# A nanobody against a GWxTD domain-containing protein

The target was a GWxTD domain-containing protein from a Gemmatimonadota bacterium.

Target sequence: MKQRVARALLVLSALSRAAAAQRQVSQVRDRFADLPEARLDSLYGPLLYLMHPDERGVYPALSVSGKRDYLRRFWARRDPSPTTPQNEVEDGFYARVSEANRRFHEGGAGAIPGWRTDRGRIFISYGPPDDVLSRPQLGPTLPYEVWKYTRGRGRTVRKFCFVDLTRFGNYVLVYAADAAEASQPSWRQLLGREAYEQVLRF

Starting nanobody, numbered sequentially like the target: QVQLQESGGGLVQAGGSLRLSCAGSGRISDIRIAAWFRQAPGKEREFVSSISLTDGSTVYRDSVKGRFTIARDNAANAVYLQMNSLKPEDTAVYYCAAYRRMERSLYWGQGTQVTVSS

Here is the predicted structure of the unmutated complex.
């Protein structure tokens, strides 16, 4: 009688520990579990920078559970190490989103989150630049920054020039070299000769 | 998608005033920055003034500060540049510019001539 009860209690205790361990592993791998819709939407927004055209337009119409499943599938398709609990591409992307929001937000009380700004977008898409030319001081030209990338696809140098149109840190992308981004047609006139020659030389 | 039209240029004697207007049409609801630039013959285009359409803050080139005022006219969907105490060195073609963040596009008007005679 006592041995049967003791074995039953041991089995119930082991099953309870196994269930708790399963839940813990699931939560570590799934950043989307139990998030409210507003949080899912905030994690969705920056994905527009990675999406193929045929992926666009589906997410907004989904239920909350459909949105959660969409985000899980999006990152599962992009996991270089499916046998590990972490998706390094997903983790790297959201780390860049978080840093962009910290560093590149714009505006006053109605602040534009950094991931929606031009500098934030380029940071999220390409990561931190290898070199930066910064001219933040007022002079005959508007303030500008040039971000240079010497690593990436191929061996070509990729550059982006951002201009502060308001002189209050509202940087807009006006020039892009060897990238998917388009330059503004009048970017040379916007910068002036000395500045755009410096951008090209950098 | 956005069209900008300057008006109000002309010939004026030194010490006089002009008011430039920049009217926007098309998809203008997303414009958050408007600016004035100018270009004198044989010179590069230079910044004159800007306004944030989000919080109303303004910036001026030092040589026009205190003489020029940029402001938004919400009723007309326009930005204007009030130019007082004009000098011959203010002679230029004046351009309106606006940035539409959703398209990531900078739009320019065709320009309006301002000539200040001594």
């Amino acid at each position: 009688m006592k041995q049967r009860v003791a074995r039953a209690l041991l089995v119930l205790s082991a099953l309870s520990r196994a269930a708790a361990a399963q839940r813990q592993v699931s939560q570590v791998r799934d950043r989307f579990a139990d998030l409210p819709e507003a949080r899912l939407d905030s994690l969705y927004g920056p994905l527009l920078y990675l999406m193929h055209p045929d992926e666009r337009g589906v997410y907004p119409a989904l239920s909350v559970s459909g949105k959660r499943d969409y985000l899980r599938r999006f990152w599962a398709r992009r996991d270089p190490s499916p046998t590990t609990p972490q998706n390094e591409v997903e983790d790297g992307f959201y780390a860049r989103v978080s840093e962009a929001n910290r560093r590149f937000h714009e505006g006053g009380a109605g602040a534009i989150p950094g991931w929606r700004t031009d500098r934030g977008r380029i940071f999220i898409s390409y990561g931190p630049p290898d070199d930066v030319l910064s001219r933040p001081q007022l002079g005959p030209t508007l303030p500008y920054e040039v971000w240079k990338y010497t690593r990436g696809r191929g061996r070509t140098v990729r550059k982006f020039c951002f201009v502060d149109l308001t002189r209050f840190g509202n940087y807009v992308l006006v020039y892009a070299a060897d990238a998917a981004e388009a330059s503004q047609p009048s970017w040379r006139q916007l910068l002036g000769r000395e500045a755009y020659e410096q951008v090209l030389r950098f | 998608q956005v069209q900008l039209q300057e008006s109000g240029g002309g010939l004026v004697q030194a010490g006089g005033s002009l008011r430039l207007s920049c009217a926007g049409s098309g998809r203008i609801s997303d414009i958050r920055i408007a600016a004035w630039f100018r270009q004198a013959p044989g010179k590069e285009r230079e910044f004159v003034s800007s306004i944030s359409l989000t919080d109303g803050s303004t910036v001026y080139r030092d040589s026009v500060k205190g003489r020029f005022t940029i402001a938004r006219d919400n009723a007309a969907n326009a930005v204007y540049l009030q130019m007082n105490s004009l000098k011959p060195e203010d002679t230029a073609v004046y351009y309106c510019a606006a940035y539409r963040r959703m398209e990531r596009s900078l739009y320019w008007g065709q320009g309006t001539q301002v000539t200040v005679s001594s």

All structures and binding effects described here are model predictions, and experiments might show something different.

## CDR3 and CDR2 near target R121 and F168

The first candidate, R104F in CDR3, was predicted to impair binding severely. Binder R104 had packed against target R121 despite their shared positive charge, while its backbone hydrogen-bonded to target Q184. Phenylalanine removed the like-charge pairing, but the nanobody could no longer be placed reliably, so the starting design remained the incumbent.

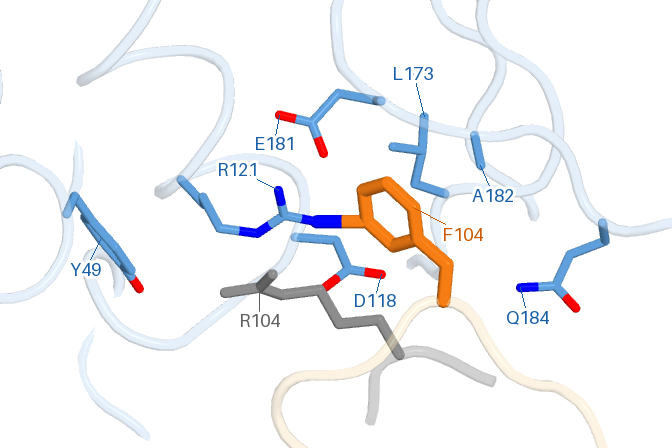
R104F near target D118, R121 and Q184, with the old side chain gray, the new one orange and target residues blue. Here and below, any dashes link polar atoms that lie close in one sampled model; the text counts only contacts that most of the models share.

S57I in CDR2 left predicted binding essentially unchanged and was not kept. Serine and isoleucine both lay against target F168, and binder D55 gained a hydrogen bond to the backbone of target G108. Extra hydrophobic bulk beside the ring apparently offered little.

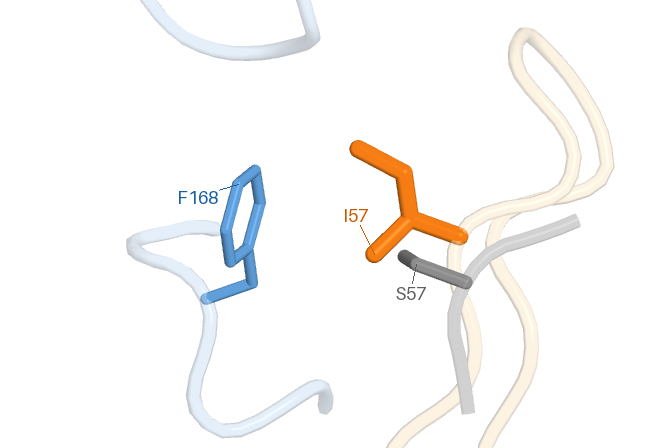
S57I beside target F168.

Pairing S50Y in CDR2 with R104Y was predicted to impair binding greatly. The small binder S50 had hydrogen-bonded to the backbone of target L165, and R104 had rested on target R121. With both replaced by tyrosine, no dependable binding arrangement emerged, and neither mutation could be singled out as the cause.

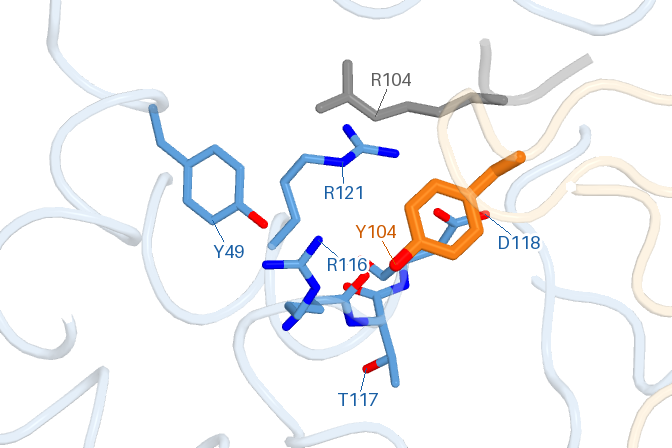
R104Y, laid onto the earlier design's pose, near target R116, D118 and R121.

## Around target L165 and Q184, and nearby loop positions

I33L in CDR1 was predicted to impair binding. The isoleucine had packed against target L165, T166 and N170, whereas the leucine variant's position on the target was uncertain. These side chains are isomers, so the fit probably depended on shape: isoleucine branches at the beta carbon, leucine one carbon farther out.

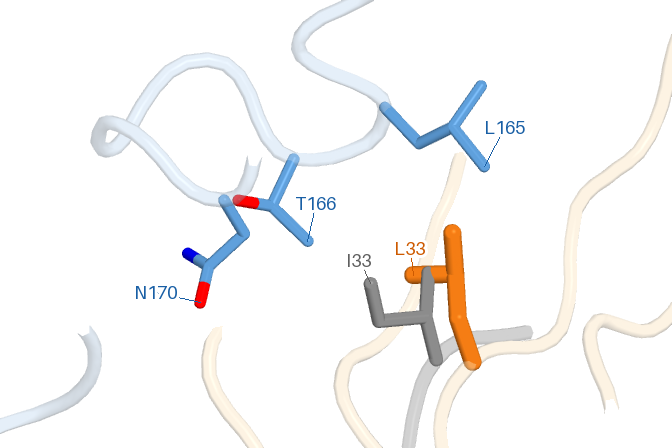
I33L beside target L165, T166 and N170.

The reverse exchange in CDR3, L106I, was predicted to improve binding and became the incumbent. Both residues packed against target Q184 and L190 and made a backbone hydrogen bond to Q184. Elsewhere, binder E44 lost its packing against target G192, and binder V59 against target F168. These contacts did not explain the gain, though beta branching may have steadied the local backbone.

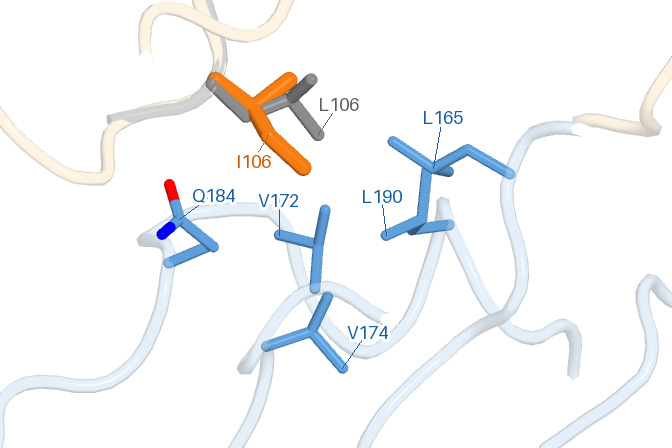
L106I among target V172, Q184 and L190.

Together, T58R in CDR2 and R100D in CDR3 were predicted to improve binding, and both were carried forward. Binder T58 had only grazed target F168, while R58, R100 and D100 made no persistent target contact. Binder E44 also lost its salt bridge to target R193. The benefit had no evident source at the interface and could not be assigned to either mutation alone.

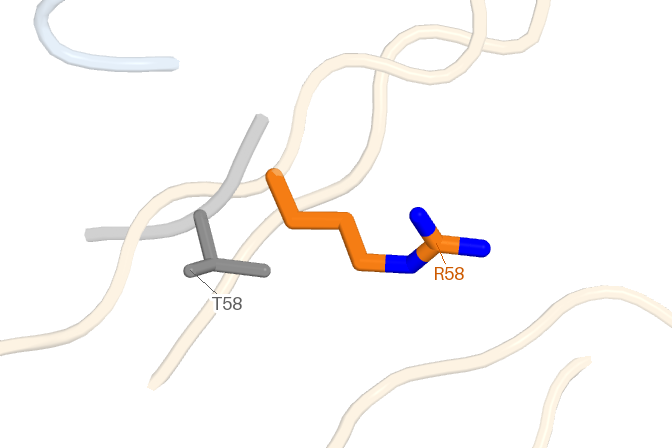
T58R, with no target residue close enough to be drawn.

A large predicted impairment of binding followed from I106H. In the incumbent, binder I106 packed against target V172 and Q184 and retained its backbone hydrogen bond. Histidine left the complex without a trustworthy model. Since both leucine and isoleucine had been accommodated, a flat, polar ring probably suited this largely hydrophobic spot poorly.

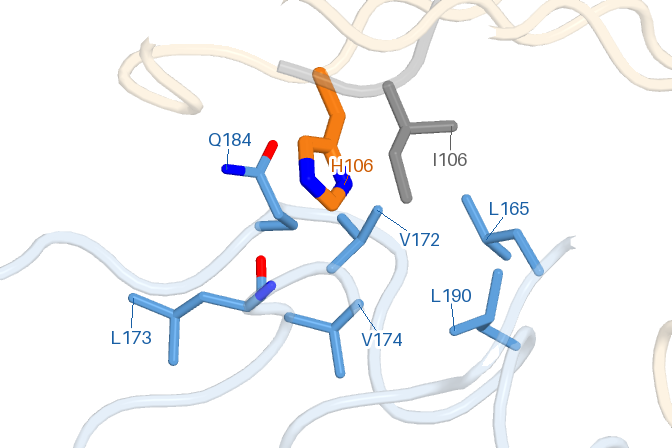
I106H near target V172, Q184 and L190.

D55T in CDR2 made no appreciable difference to predicted binding, and the aspartate stayed. It had brushed target G107 and G108, and threonine similarly brushed target A109. Such glancing contact suggested that little depended on the charge here.

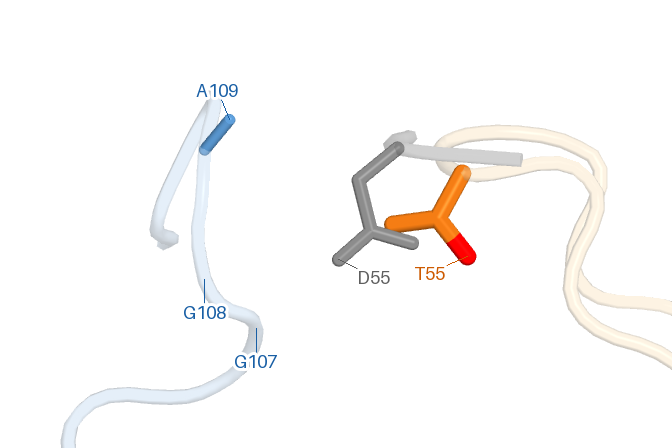
D55T beside target G107, G108 and A109.

## CDR3 facing target D118 and R121

R104F, now made on the updated incumbent, was predicted to impair binding. This time the complex could be interpreted: where arginine had packed against target R121, the ring touched target Y49, D118 and R121, and the backbone bond to target Q184 survived. However, binder W108 lost its hydrogen bond to target S186. Broader packing at one position did not guarantee a better interface overall.

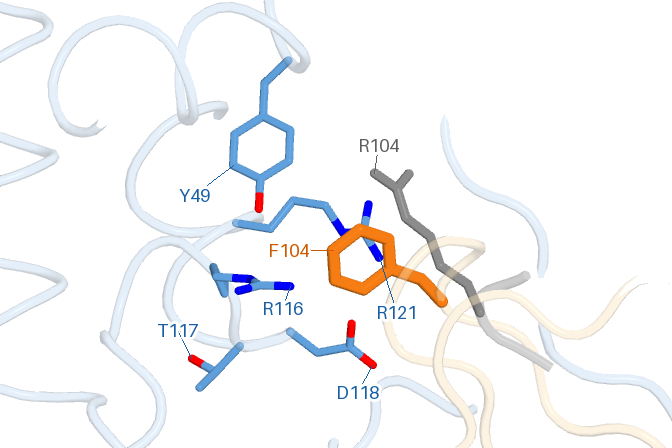
R104F against target Y49, D118 and R121.

R104D was predicted to impair binding sharply. Aspartate might in principle have turned the like-charge contact with target R121 into a salt bridge, but the nanobody found no convincing placement. The acidic target D118 also lay nearby, so the site may have been less welcoming to negative charge than R121 alone implied.

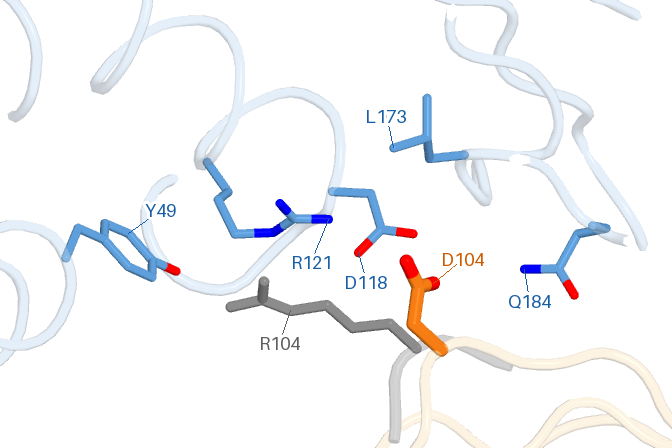
R104D near target D118, R121 and Q184.

Y99S in CDR3 was also predicted to impair binding severely. The tyrosine had hydrogen-bonded to target D118 while packing against target L165 and V172. With serine, the binding geometry became uncertain. Serine has a hydroxyl too, but presumably lacked both the reach to D118 and the bulk to cover the hydrophobic residues.

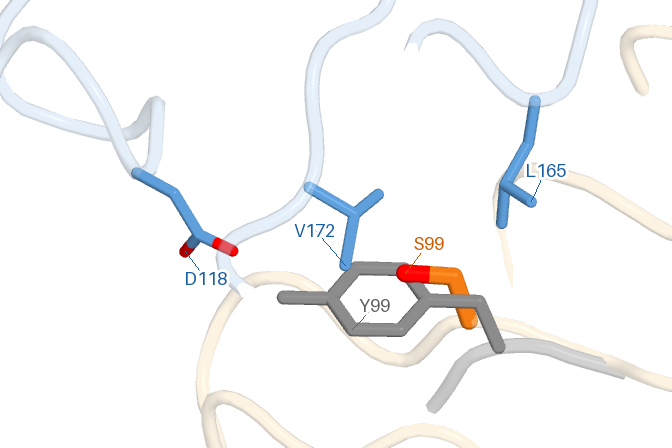
Y99S near target D118, L165 and V172.

## CDR1 and CDR3 around target I112

R32Y in CDR1 was predicted to improve binding, giving a new incumbent. The arginine had made no lasting contact, whereas tyrosine packed against target I112. Packing on target T166 also passed from binder V59 to binder F47. The likeliest benefit was a broad ring covering the hydrophobic isoleucine.

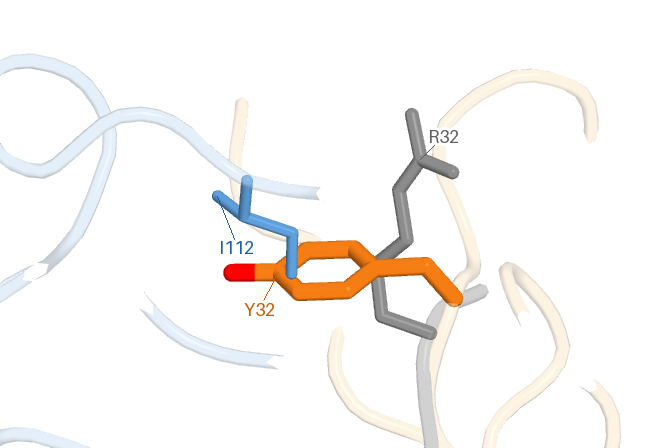
R32Y beside target I112.

Y32L was predicted to impair binding heavily, so tyrosine was retained. Leucine hardly reached target I112, although binder V59 regained contact with target T166. Hydrophobicity alone therefore seemed insufficient: of arginine, leucine and tyrosine, only the aromatic residue packed against I112.

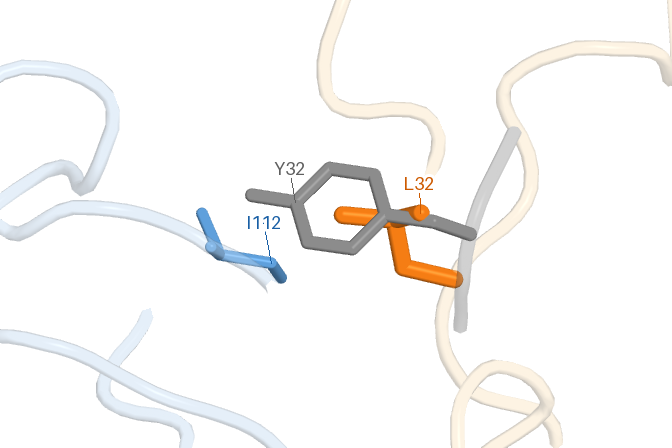
Y32L beside target I112.

R101Y in CDR3 was predicted to improve binding and joined the incumbent. Binder R101 had formed a salt bridge with target E106 in the starting design, but by now was left close to the like-charged target R116. Tyrosine hydrogen-bonded to target E106 and N170 and packed against target I112 and T117.

Binder D30 also gained a salt bridge to target R116 and binder S52 met target F168, while binder I106 lost its packing against target V172. The ring probably helped by relieving repulsion while satisfying both polar and hydrophobic neighbors.

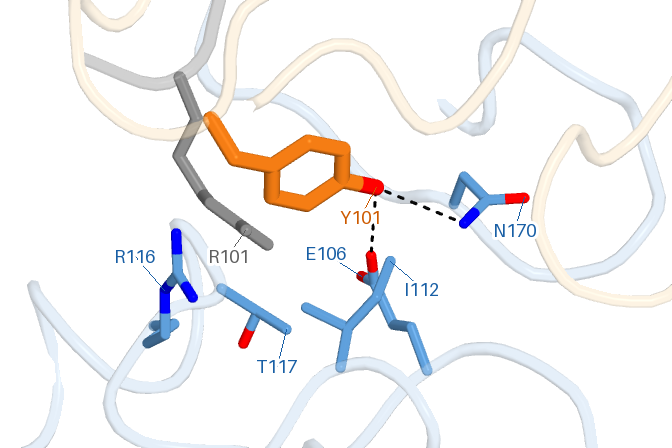
R101Y among target E106, I112, R116, T117 and N170.

## The target D118 region and the interface rim

With R104E, binding was predicted to be greatly impaired. Arginine's packing on target R121 and backbone bond to target Q184 gave way to a complex too uncertain to interpret. Glutamate reaches farther than aspartate, so shortness alone was unlikely to explain the R104D result. Arginine's shape and positive charge may together have suited this mixed-charge site better than either acids or rings.

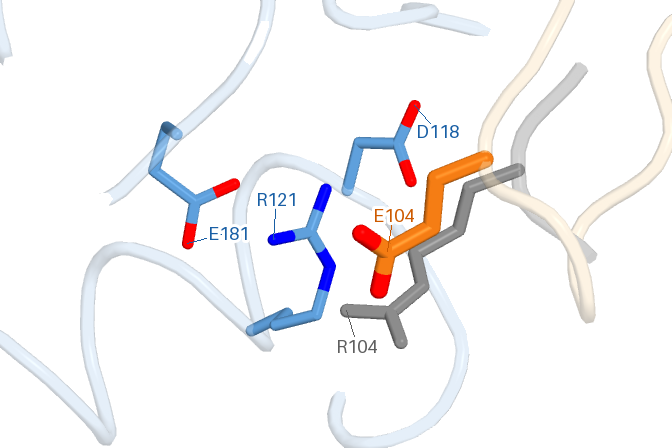
R104E near target D118, R121 and E181.

Combining T54I in CDR2 with S105K in CDR3 had little effect on predicted binding, and neither was adopted. Before and after, binder position 54 only skimmed target A111, and position 105 only skimmed target Q184. Neither larger side chain found a new partner.

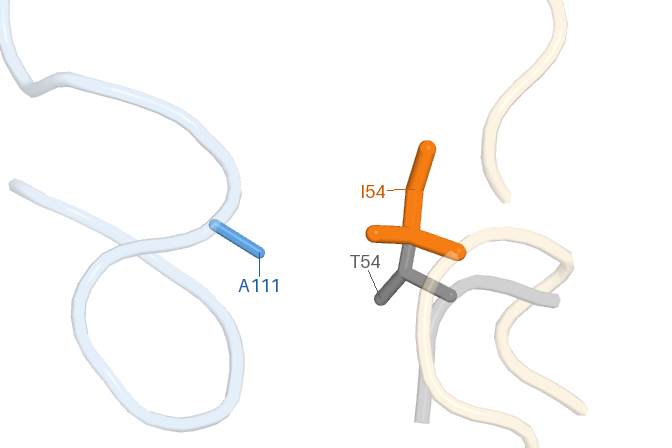
T54I beside target A111.

Y99L was predicted to impair binding markedly. The tyrosine had hydrogen-bonded to target D118 and packed against it and target V172. Leucine packed against target T166 and V172 but could not supply that hydrogen bond, and the nanobody shifted.

Binder I33 traded target L165 for F168, binder M102 met target R116, and binder R104 formed a salt bridge with target D118. Meanwhile, binder D30 lost its salt bridge to target R116, and binder D55 its hydrogen bond to target G108. Taken with Y99S, this suggested that the position needed a ring and hydroxyl together.

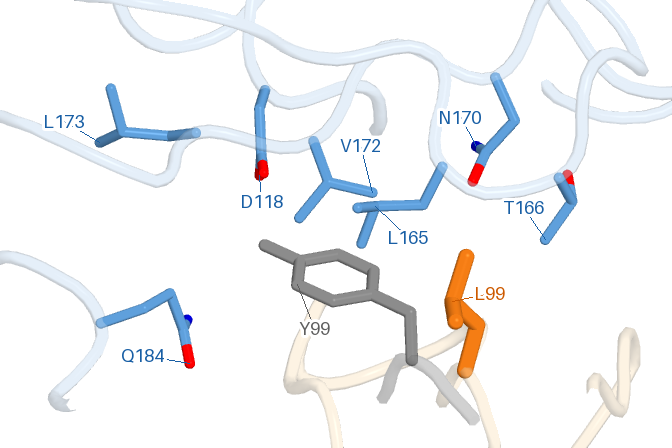
Y99L near target D118, T166 and V172.

## The whole interface

The best design carried R32Y, T58R, R100D, R101Y and L106I. It was predicted to bind far better than the starting nanobody, with a confidently modelled interface.

Final sequence: QVQLQESGGGLVQAGGSLRLSCAGSGRISDIYIAAWFRQAPGKEREFVSSISLTDGSRVYRDSVKGRFTIARDNAANAVYLQMNSLKPEDTAVYYCAAYDYMERSIYWGQGTQVTVSS

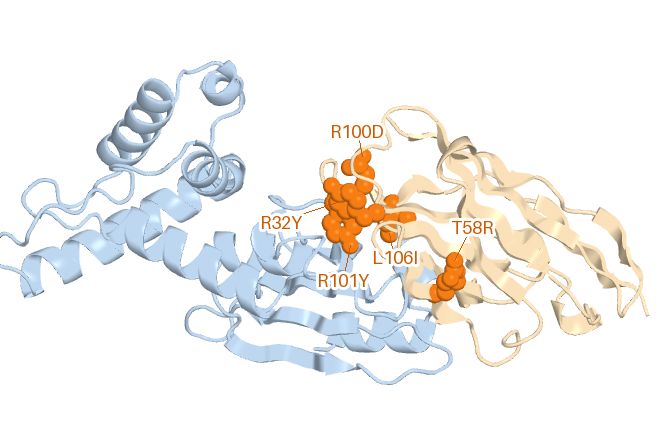
The final complex, with the target pale blue, the binder pale orange and side chains that differ from the start as orange spheres.

The predictions favored tyrosines at three binder positions: Y99 linking target D118 and V172, Y101 reaching target E106, N170 and I112, and Y32 covering target I112 while hydrogen-bonding to target R116. They preferred isoleucine to leucine both at binder position 33, against target L165, T166 and N170, and at 106, against target Q184. Arginine was favored at 104, despite the neighboring target R121.

Binder framework residues F37, F47 and W108 covered the hydrophobic patch of target L142, L165 and L190, and binder D30 paired with target R116, though none was varied. Mutations at binder positions 54, 55, 57 and 105 made little difference, and R58 and D100 were supported only as a pair.

The predictions argued against acids or phenylalanine at binder position 104, tyrosines at 50 and 104 together, histidine at 106, serine or leucine at 99, and leucine at 32 or 33.